The target is a death-on-curing family toxin from a type II toxin-antitoxin system of a Verrucomicrobiota bacterium. Its binding site is mostly helical, with neighbouring loops at the edges.

Target sequence: MSESPFLYLTVEQIQALHAIAIEEFGGRPGLMDASNLQMAARVPYDVWLLDGGDIWEQAAAYAYSITHHPPYHDGNKRTALACALAFLDINGCDQHNFDEGNLFEAIGWLAKHELSRRAFAQYLRDAYDGTRGTWGEDTPEG

Starting design, a 69-residue minibinder: MRKAFKILFKLIKIEQKKMAAFEDTEESKKIEKAFKKFIKKLESLVENGVKIDDDELEEIFEEFLEFLE

Predicted starting complex, target first:
């Protein structure tokens, strides 16, 4: 029985996201480390349970886990982003107009320890808020 | 975002809703098994063919959608 109000990706759903990532972006298919895949499926729930992490921090936990503990031979960065976005989508943040190029660049920074998990969570939140108000950079109102 | 990812997000949402509705029943086991079979098919296509156009992906996804619904 899940105690969290959020829906979490299953191992099989993460594998599906990886397969599409490989199909679209190339690379060697296949699972490299099953323990890392199981970890990725579990860590976002732990972030909610132990840290009280919000939806953005949980989405970032998918990306952080997959980039720092890669489950796959290739496509881990693309899979990390896809999982974060899929988690947001199934939990009600279902705008598919995210600028994936900018988000993928941020995944690179996360993978290199140049962006923290919390900062990446904020990056996701800011990207989502931007798509809701596509005209809306915050302009000071004087 | 590529059309394939948008469809997959939709499939994942539908599977999640059905799994929650049928938790620990024979139906939930059938859904899990079907999704596992769908994943194996997808992985096989990716490993053997580097060119799956959007129409082929949509066909595969629609077959699974029909099974879920």
């Amino acid at each position: 029985m899940s105690e969290s109000p959020f829906l979490y990706l299953t191992v099989e759903q993460i594998q599906a996201l990886h397969a599409i990532a490989i199909e679209e972006f190339g690379g060697r298919p296949g699972l490299m480390d099953a323990s890392n895949l199981q970890m990725a499926a579990r860590v976002p729930y732990d972030v909610w349970l132990l840290d009280g992490g919000d939806i953005w921090e949980q989405a970032a936990a998918y990306a952080y886990s997959i980039t720092h503990h890669p489950p796959y031979h290739d496509g881990n960065k693309r899979t990390a982003l896809a999982c974060a976005l899929a988690f947001l989508d199934i939990n009600g943040c279902d705008q598919h107009n995210f600028d994936e190029g900018n988000l993928f660049e941020a995944i690179g920074w996360l993978a290199k320890h140049e962006l923290s998990r919390r900062a990446f969570a904020q990056y996701l939140r800011d990207a989502y808020d931007g798509t809701r108000g596509t005209w809306g950079e915050d302009t000071p109102e004087g | 975002m590529r059309k394939a990812f948008k469809i997959l997000f939709k499939l994942i949402k539908i599977e999640q809703k059905k799994m929650a509705a049928f938790e620990d029943t024979e139906e939930s086991k059938k859904i899990e098994k079907a999704f596992k079979k769908f994943i194996k098919k997808l992985e096989s296509l990716v490993e053997n063919g580097v060119k799956i156009d959007d129409d082929e992906l949509e066909e595969i996804f629609e077959e699974f959608l029909e099974f879920l619904e």

The site centres on a target helix running through Glu12 to Phe25, together with a stretch around Ala82 to Ile90. The binder faces it mainly with helices 1 and 2. All structures and binding outcomes here are computed, not measured. Every edit is to the binder, and the starting design is the current lead at the outset.

When p.Met1Tyr and p.Leu8Ile go into the binder, predicted affinity falls. In the opening loop, Tyr1 trades methionine's contact with target Glu100 for Glu24, which binder Arg2 stops packing against. On helix 1, Ile8 keeps target Leu17 and Ile20 but loses Ala16. Either edit could be responsible, and neither is kept.

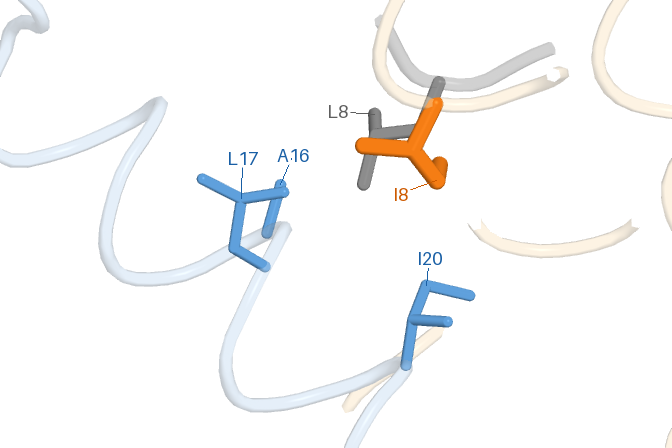
p.Leu8Ile beside target Ala16, Leu17 and Ile20, with the old side chain gray, the new one orange and target residues blue. In every panel, a dashed line is a polar contact in that particular model; the text goes by what most predictions agree on, which may be fewer bonds.

Predicted consequence of p.Gln16Asn: preserved binding. The shorter amide on helix 1 packs less widely but still hydrogen-bonds to target Gln13 and the Tyr8 backbone, which may be what matters here. The current lead stands.

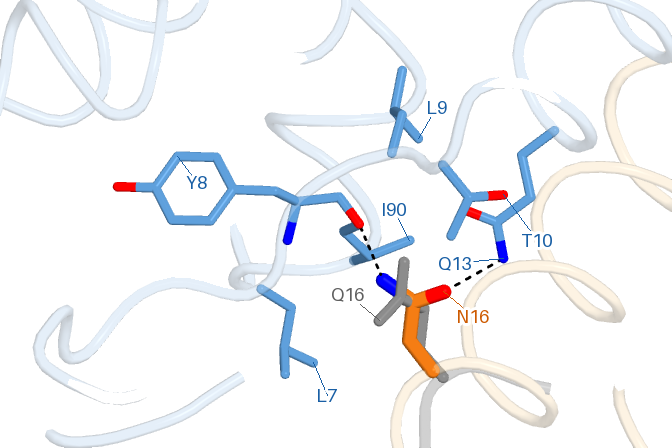
p.Gln16Asn near target Leu7, Tyr8, Gln13 and Ile90.

If p.Leu42Asn were made, binding would probably be severely compromised. Leu42, on helix 2, rests on target Ala19 and Ile20, a nonpolar patch that offers an amide little. The variant cannot be placed reliably, so that explanation is tentative. Leucine stays.

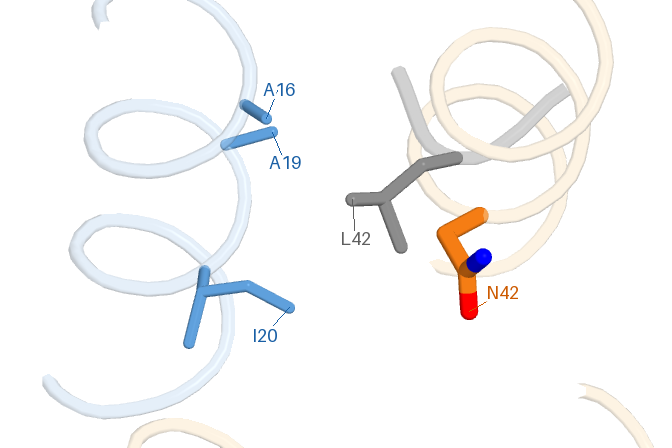
p.Leu42Asn near target Ala16, Ala19 and Ile20.

The binder carrying p.Arg2Tyr and p.Phe5His is predicted to underperform the current lead. Tyr2 touches target Phe25 but forfeits arginine's salt bridge to Glu23. On helix 1, Phe5 spans target Leu17, Ile20, Ala21 and Ala82, whereas the smaller, more polar histidine retains only Ile20. Both losses may contribute, and the pair is dropped.

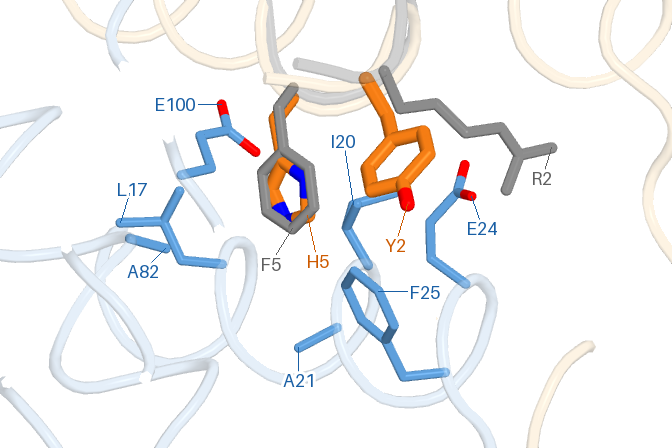
p.Arg2Tyr and p.Phe5His near target Leu17, Ile20, Glu24 and Phe25.

The binder with p.Leu8Arg and p.Ile12Phe should bind far less avidly than the current lead. Both original helix 1 residues lie against target Leu17. A charge on this greasy surface or an oversized ring could disrupt the fit, but no dependable binding geometry emerges to check either idea. Neither is kept.

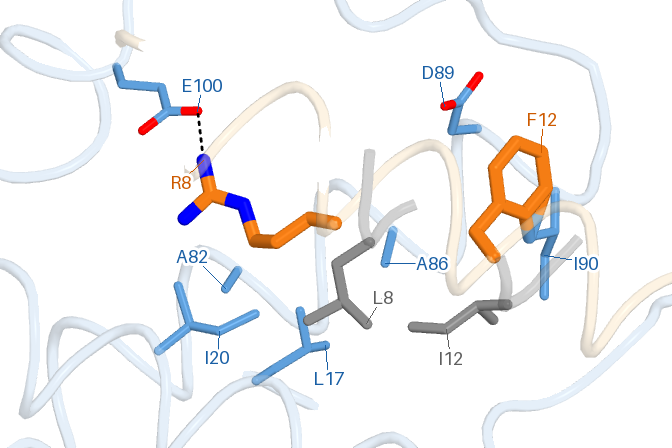
p.Leu8Arg and p.Ile12Phe near target Leu17, Ile20 and Ile90.

When p.Lys13Arg, p.Val46Thr and p.Leu57Ser go in together, modelled affinity drops. Arg13 exchanges packing on target Ile90 for a salt bridge to Asp89. However, Thr46 on helix 2 loses target Ile22, and Ser57 on helix 3 lets go of Ile20. The lost nonpolar contact plausibly outweighs the new charge pair, and the set is discarded.

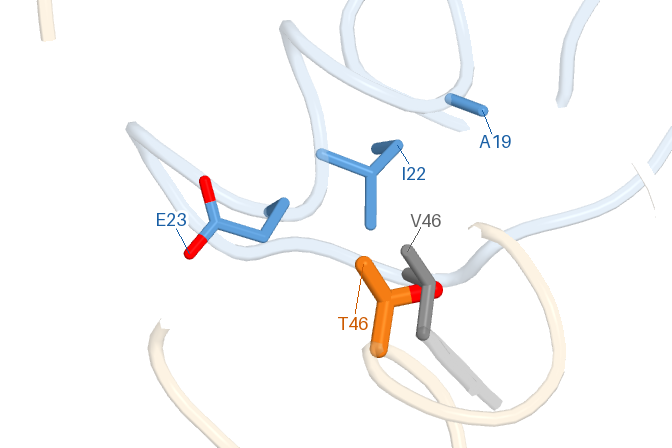
p.Val46Thr beside target Ala19, Ile22 and Glu23.

Predicted consequence of p.Phe5Arg with p.Leu42Tyr: weakened binding. Arg5 forms a salt bridge to target Glu100 but, like histidine, leaves Leu17, Ala21 and Ala82. Tyr42 maintains leucine's contacts. Suspicion falls on position 5, though neither edit is isolated. The current lead is unchanged.

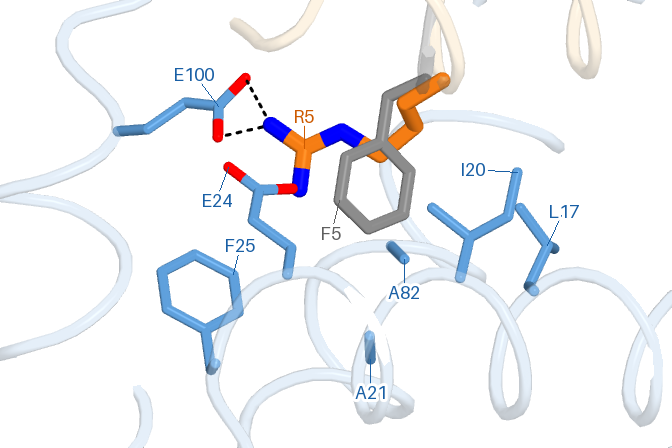
p.Phe5Arg among target Leu17, Ile20, Ala21, Ala82 and Glu100.

If p.Ala4Lys, p.Lys6Glu and p.Lys13Arg were made, binding would probably be greatly improved. Ala4 only grazes target Ile20, while Lys4 reaches the acidic Glu23 and Glu24 and forms salt bridges with both. Arg13 again pairs with target Asp89, and Glu6 gives up a faint touch on His96. Charge complementarity is a likely explanation, although the credit cannot be divided. This becomes the current lead.

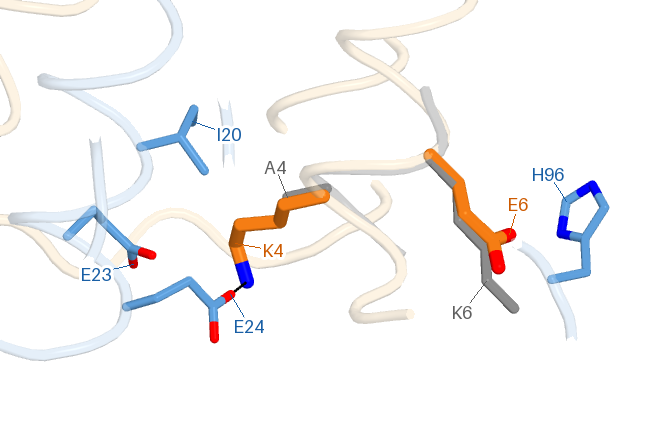
p.Ala4Lys and p.Lys6Glu near target Glu23, Glu24 and His96.

The binder carrying p.Ala20Arg and p.Glu43Met is predicted to outperform the current lead. On helix 1, Arg20 reaches target Leu7, where alanine has no stable contact. On helix 2, Met43 brushes target Gln15 and Ala19 as lightly as glutamate does. The added packing may help, as may removing an acid near an acidic target. Both edits carry forward.

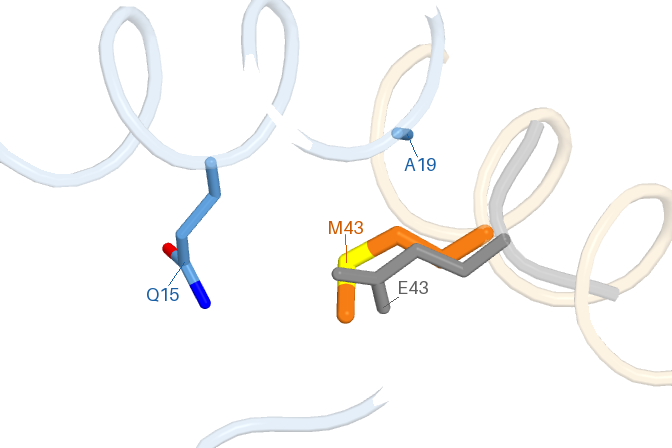
p.Glu43Met beside target Gln15 and Ala19.

The binder with p.Leu42Ala should bind much less avidly than the current lead. Leucine now covers target Ala16, Ala19 and Ile20, and alanine holds none of them steadily. Together with the asparagine result, this suggests that the position needs nonpolar bulk. Leu42 remains.

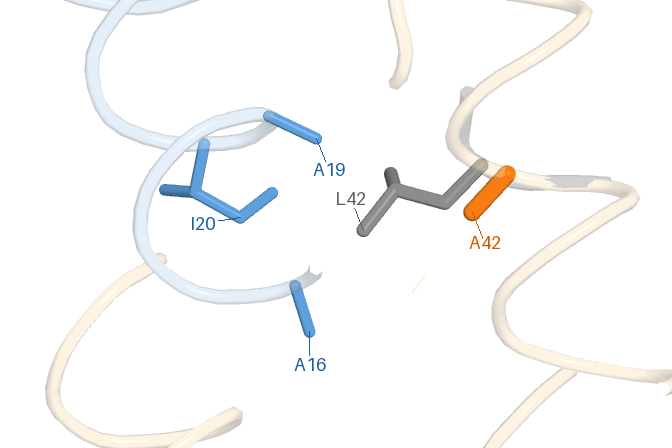
p.Leu42Ala opposite target Ala16, Ala19 and Ile20.

When p.Glu15Ser and p.Lys51Arg are introduced, predicted affinity holds. Ser15 on helix 1 loses glutamate's hydrogen bond to target Gln13, while Arg51, in the loop after helix 2, turns a glancing contact with target Glu23 into a salt bridge. The effects may cancel, or both may be small. Neither edit is adopted.

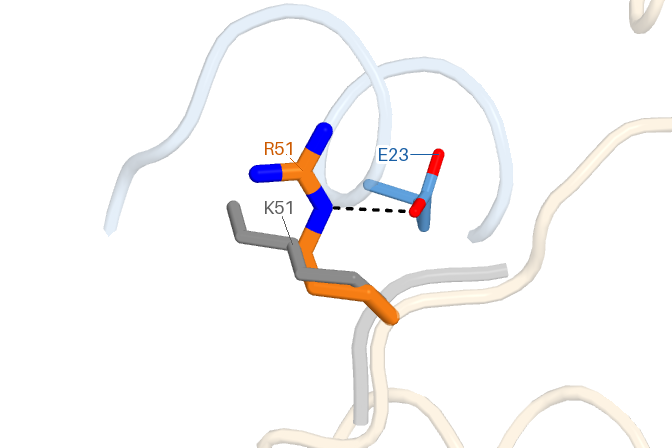
p.Lys51Arg beside target Glu23.

Predicted consequence of p.Leu11Ala, p.Gln16Asn and p.Glu47Ala: essentially unchanged binding. Position 11 has no lasting target contact with either residue. Asn16 again keeps its hydrogen bonds while shedding packing, and Ala47 on helix 2 loosens contact with target Pro29. This packing appears dispensable, and the current lead stays.

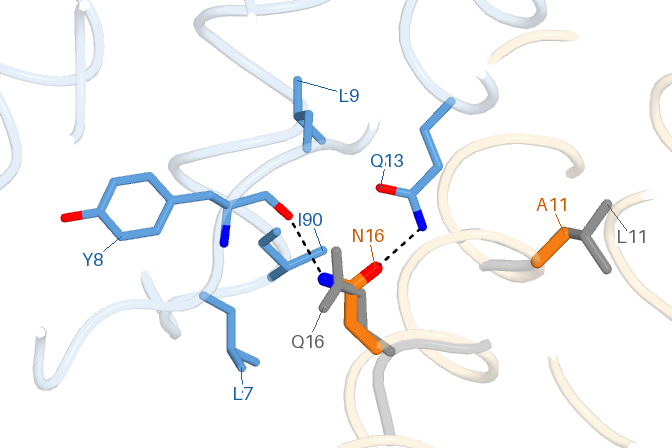
p.Leu11Ala and p.Gln16Asn near target Leu7, Tyr8, Gln13 and Ile90.

If p.Ile39Leu were made, binding would probably be improved. This helix 2 residue keeps target Glu12 and Ala16 and adds Gln15. Leucine branches farther from the backbone and generally suits helices better, so both fit and helix stability may benefit. The variant becomes the current lead.

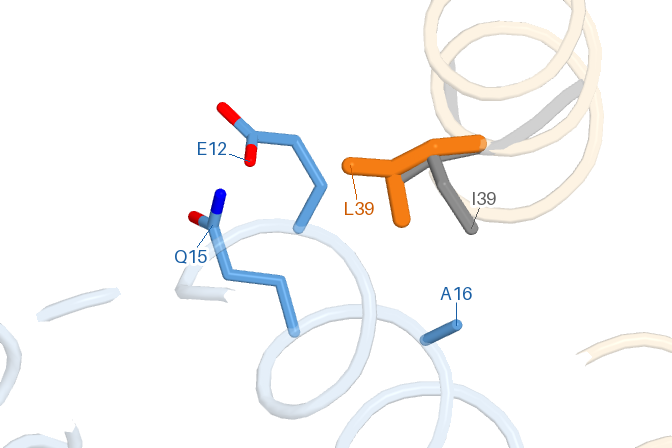
p.Ile39Leu against target Glu12, Gln15 and Ala16.

The binder carrying p.Lys17Thr and p.Phe35His is predicted to fall far short of the current lead. Neither residue at position 17 engages the target steadily. On helix 2, His35 gains a hydrogen bond to the backbone of target Glu12 but loses Ala16, and binder Arg13 stops packing on target Asp89 and Ile90. Poorer nonpolar cover may be the cause, though threonine could also unsettle helix 1. Both are dropped.

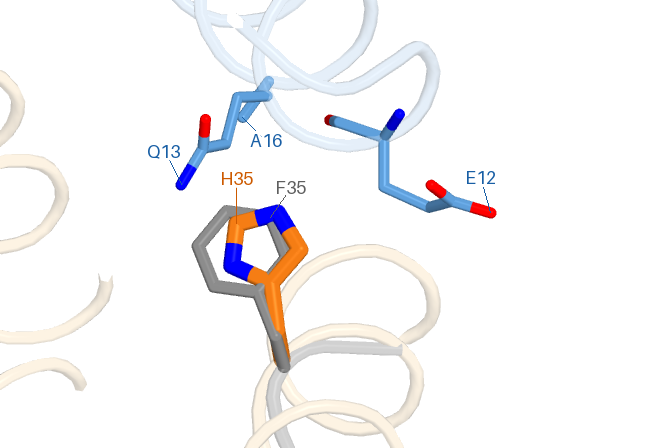
p.Phe35His beside target Glu12, Gln13 and Ala16.

The binder with p.Leu8Ala, p.Phe9Leu and p.Phe38Tyr should bind far less avidly than the current lead. Ala8 scarcely reaches target Leu17 and Ile20. Leu9 picks up target Gln95 but loses Leu17 and Leu85, and Tyr38 on helix 2 loses a slight contact with Ala16. Binder Phe5 also shifts off target Ile20, Ala21 and Phe25 toward Leu85. Shrinking the central side chains seems to disturb their neighbour too. None is kept.

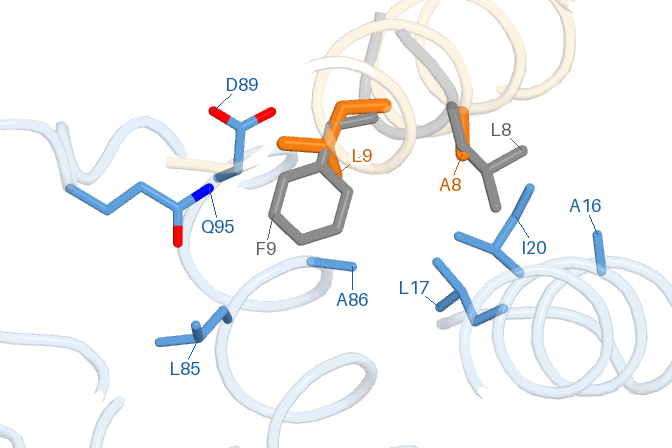
p.Leu8Ala and p.Phe9Leu near target Leu17, Ile20, Leu85 and Gln95.

When p.Leu8Asn goes in alone, predicted affinity falls sharply. Asn8 still touches target Ala16, Leu17 and Ile20, and even hydrogen-bonds to the Ala16 backbone. Yet binder Phe5 loses target Leu17, and binder Arg13 loses packing on target Asp89 and Ile90. That bond probably cannot repay the cost of burying a polar group here. Leu8 stays.

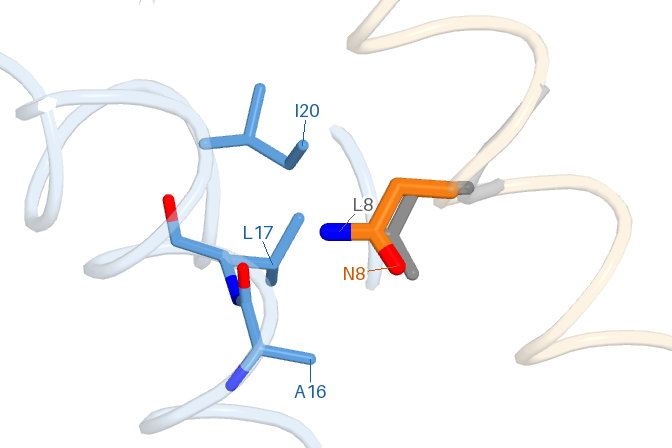
p.Leu8Asn against target Ala16, Leu17 and Ile20.

The best design overall carries p.Ala4Lys, p.Lys6Glu, p.Lys13Arg, p.Ala20Arg, p.Ile39Leu and p.Glu43Met. It is predicted to bind far better than the starting design, with a confidently modelled interface.

Final sequence: MRKKFEILFKLIRIEQKKMRAFEDTEESKKIEKAFKKFLKKLMSLVENGVKIDDDELEEIFEEFLEFLE

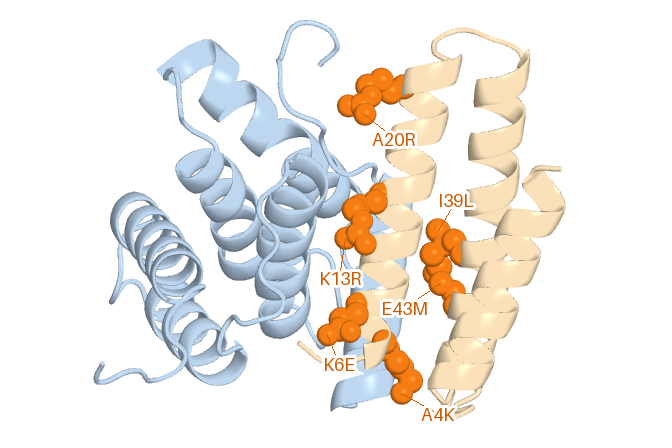
The final complex, with the target pale blue, the binder pale orange and side chains that differ from the start as orange spheres.

For this target, the predictions favor a large nonpolar footprint over its Ala16, Leu17, Ala19 and Ile20, extending toward Ala82 and Leu85. Binder Leu8 and Leu42 have the clearest support from single edits, and leucine beats isoleucine at position 39. Phenylalanines at binder positions 5, 9 and 35 also appear valuable, though they are only changed alongside other residues.

Around that centre, the predictions favor long basic side chains, with binder Lys4 facing target Glu23 and Glu24 and binder Arg13 facing target Asp89. Either glutamine or asparagine at binder position 16 can hydrogen-bond to target Gln13 and the Tyr8 backbone. The changes to avoid are those that shrink the central side chains or make them polar, even when they offer a new hydrogen bond or salt bridge.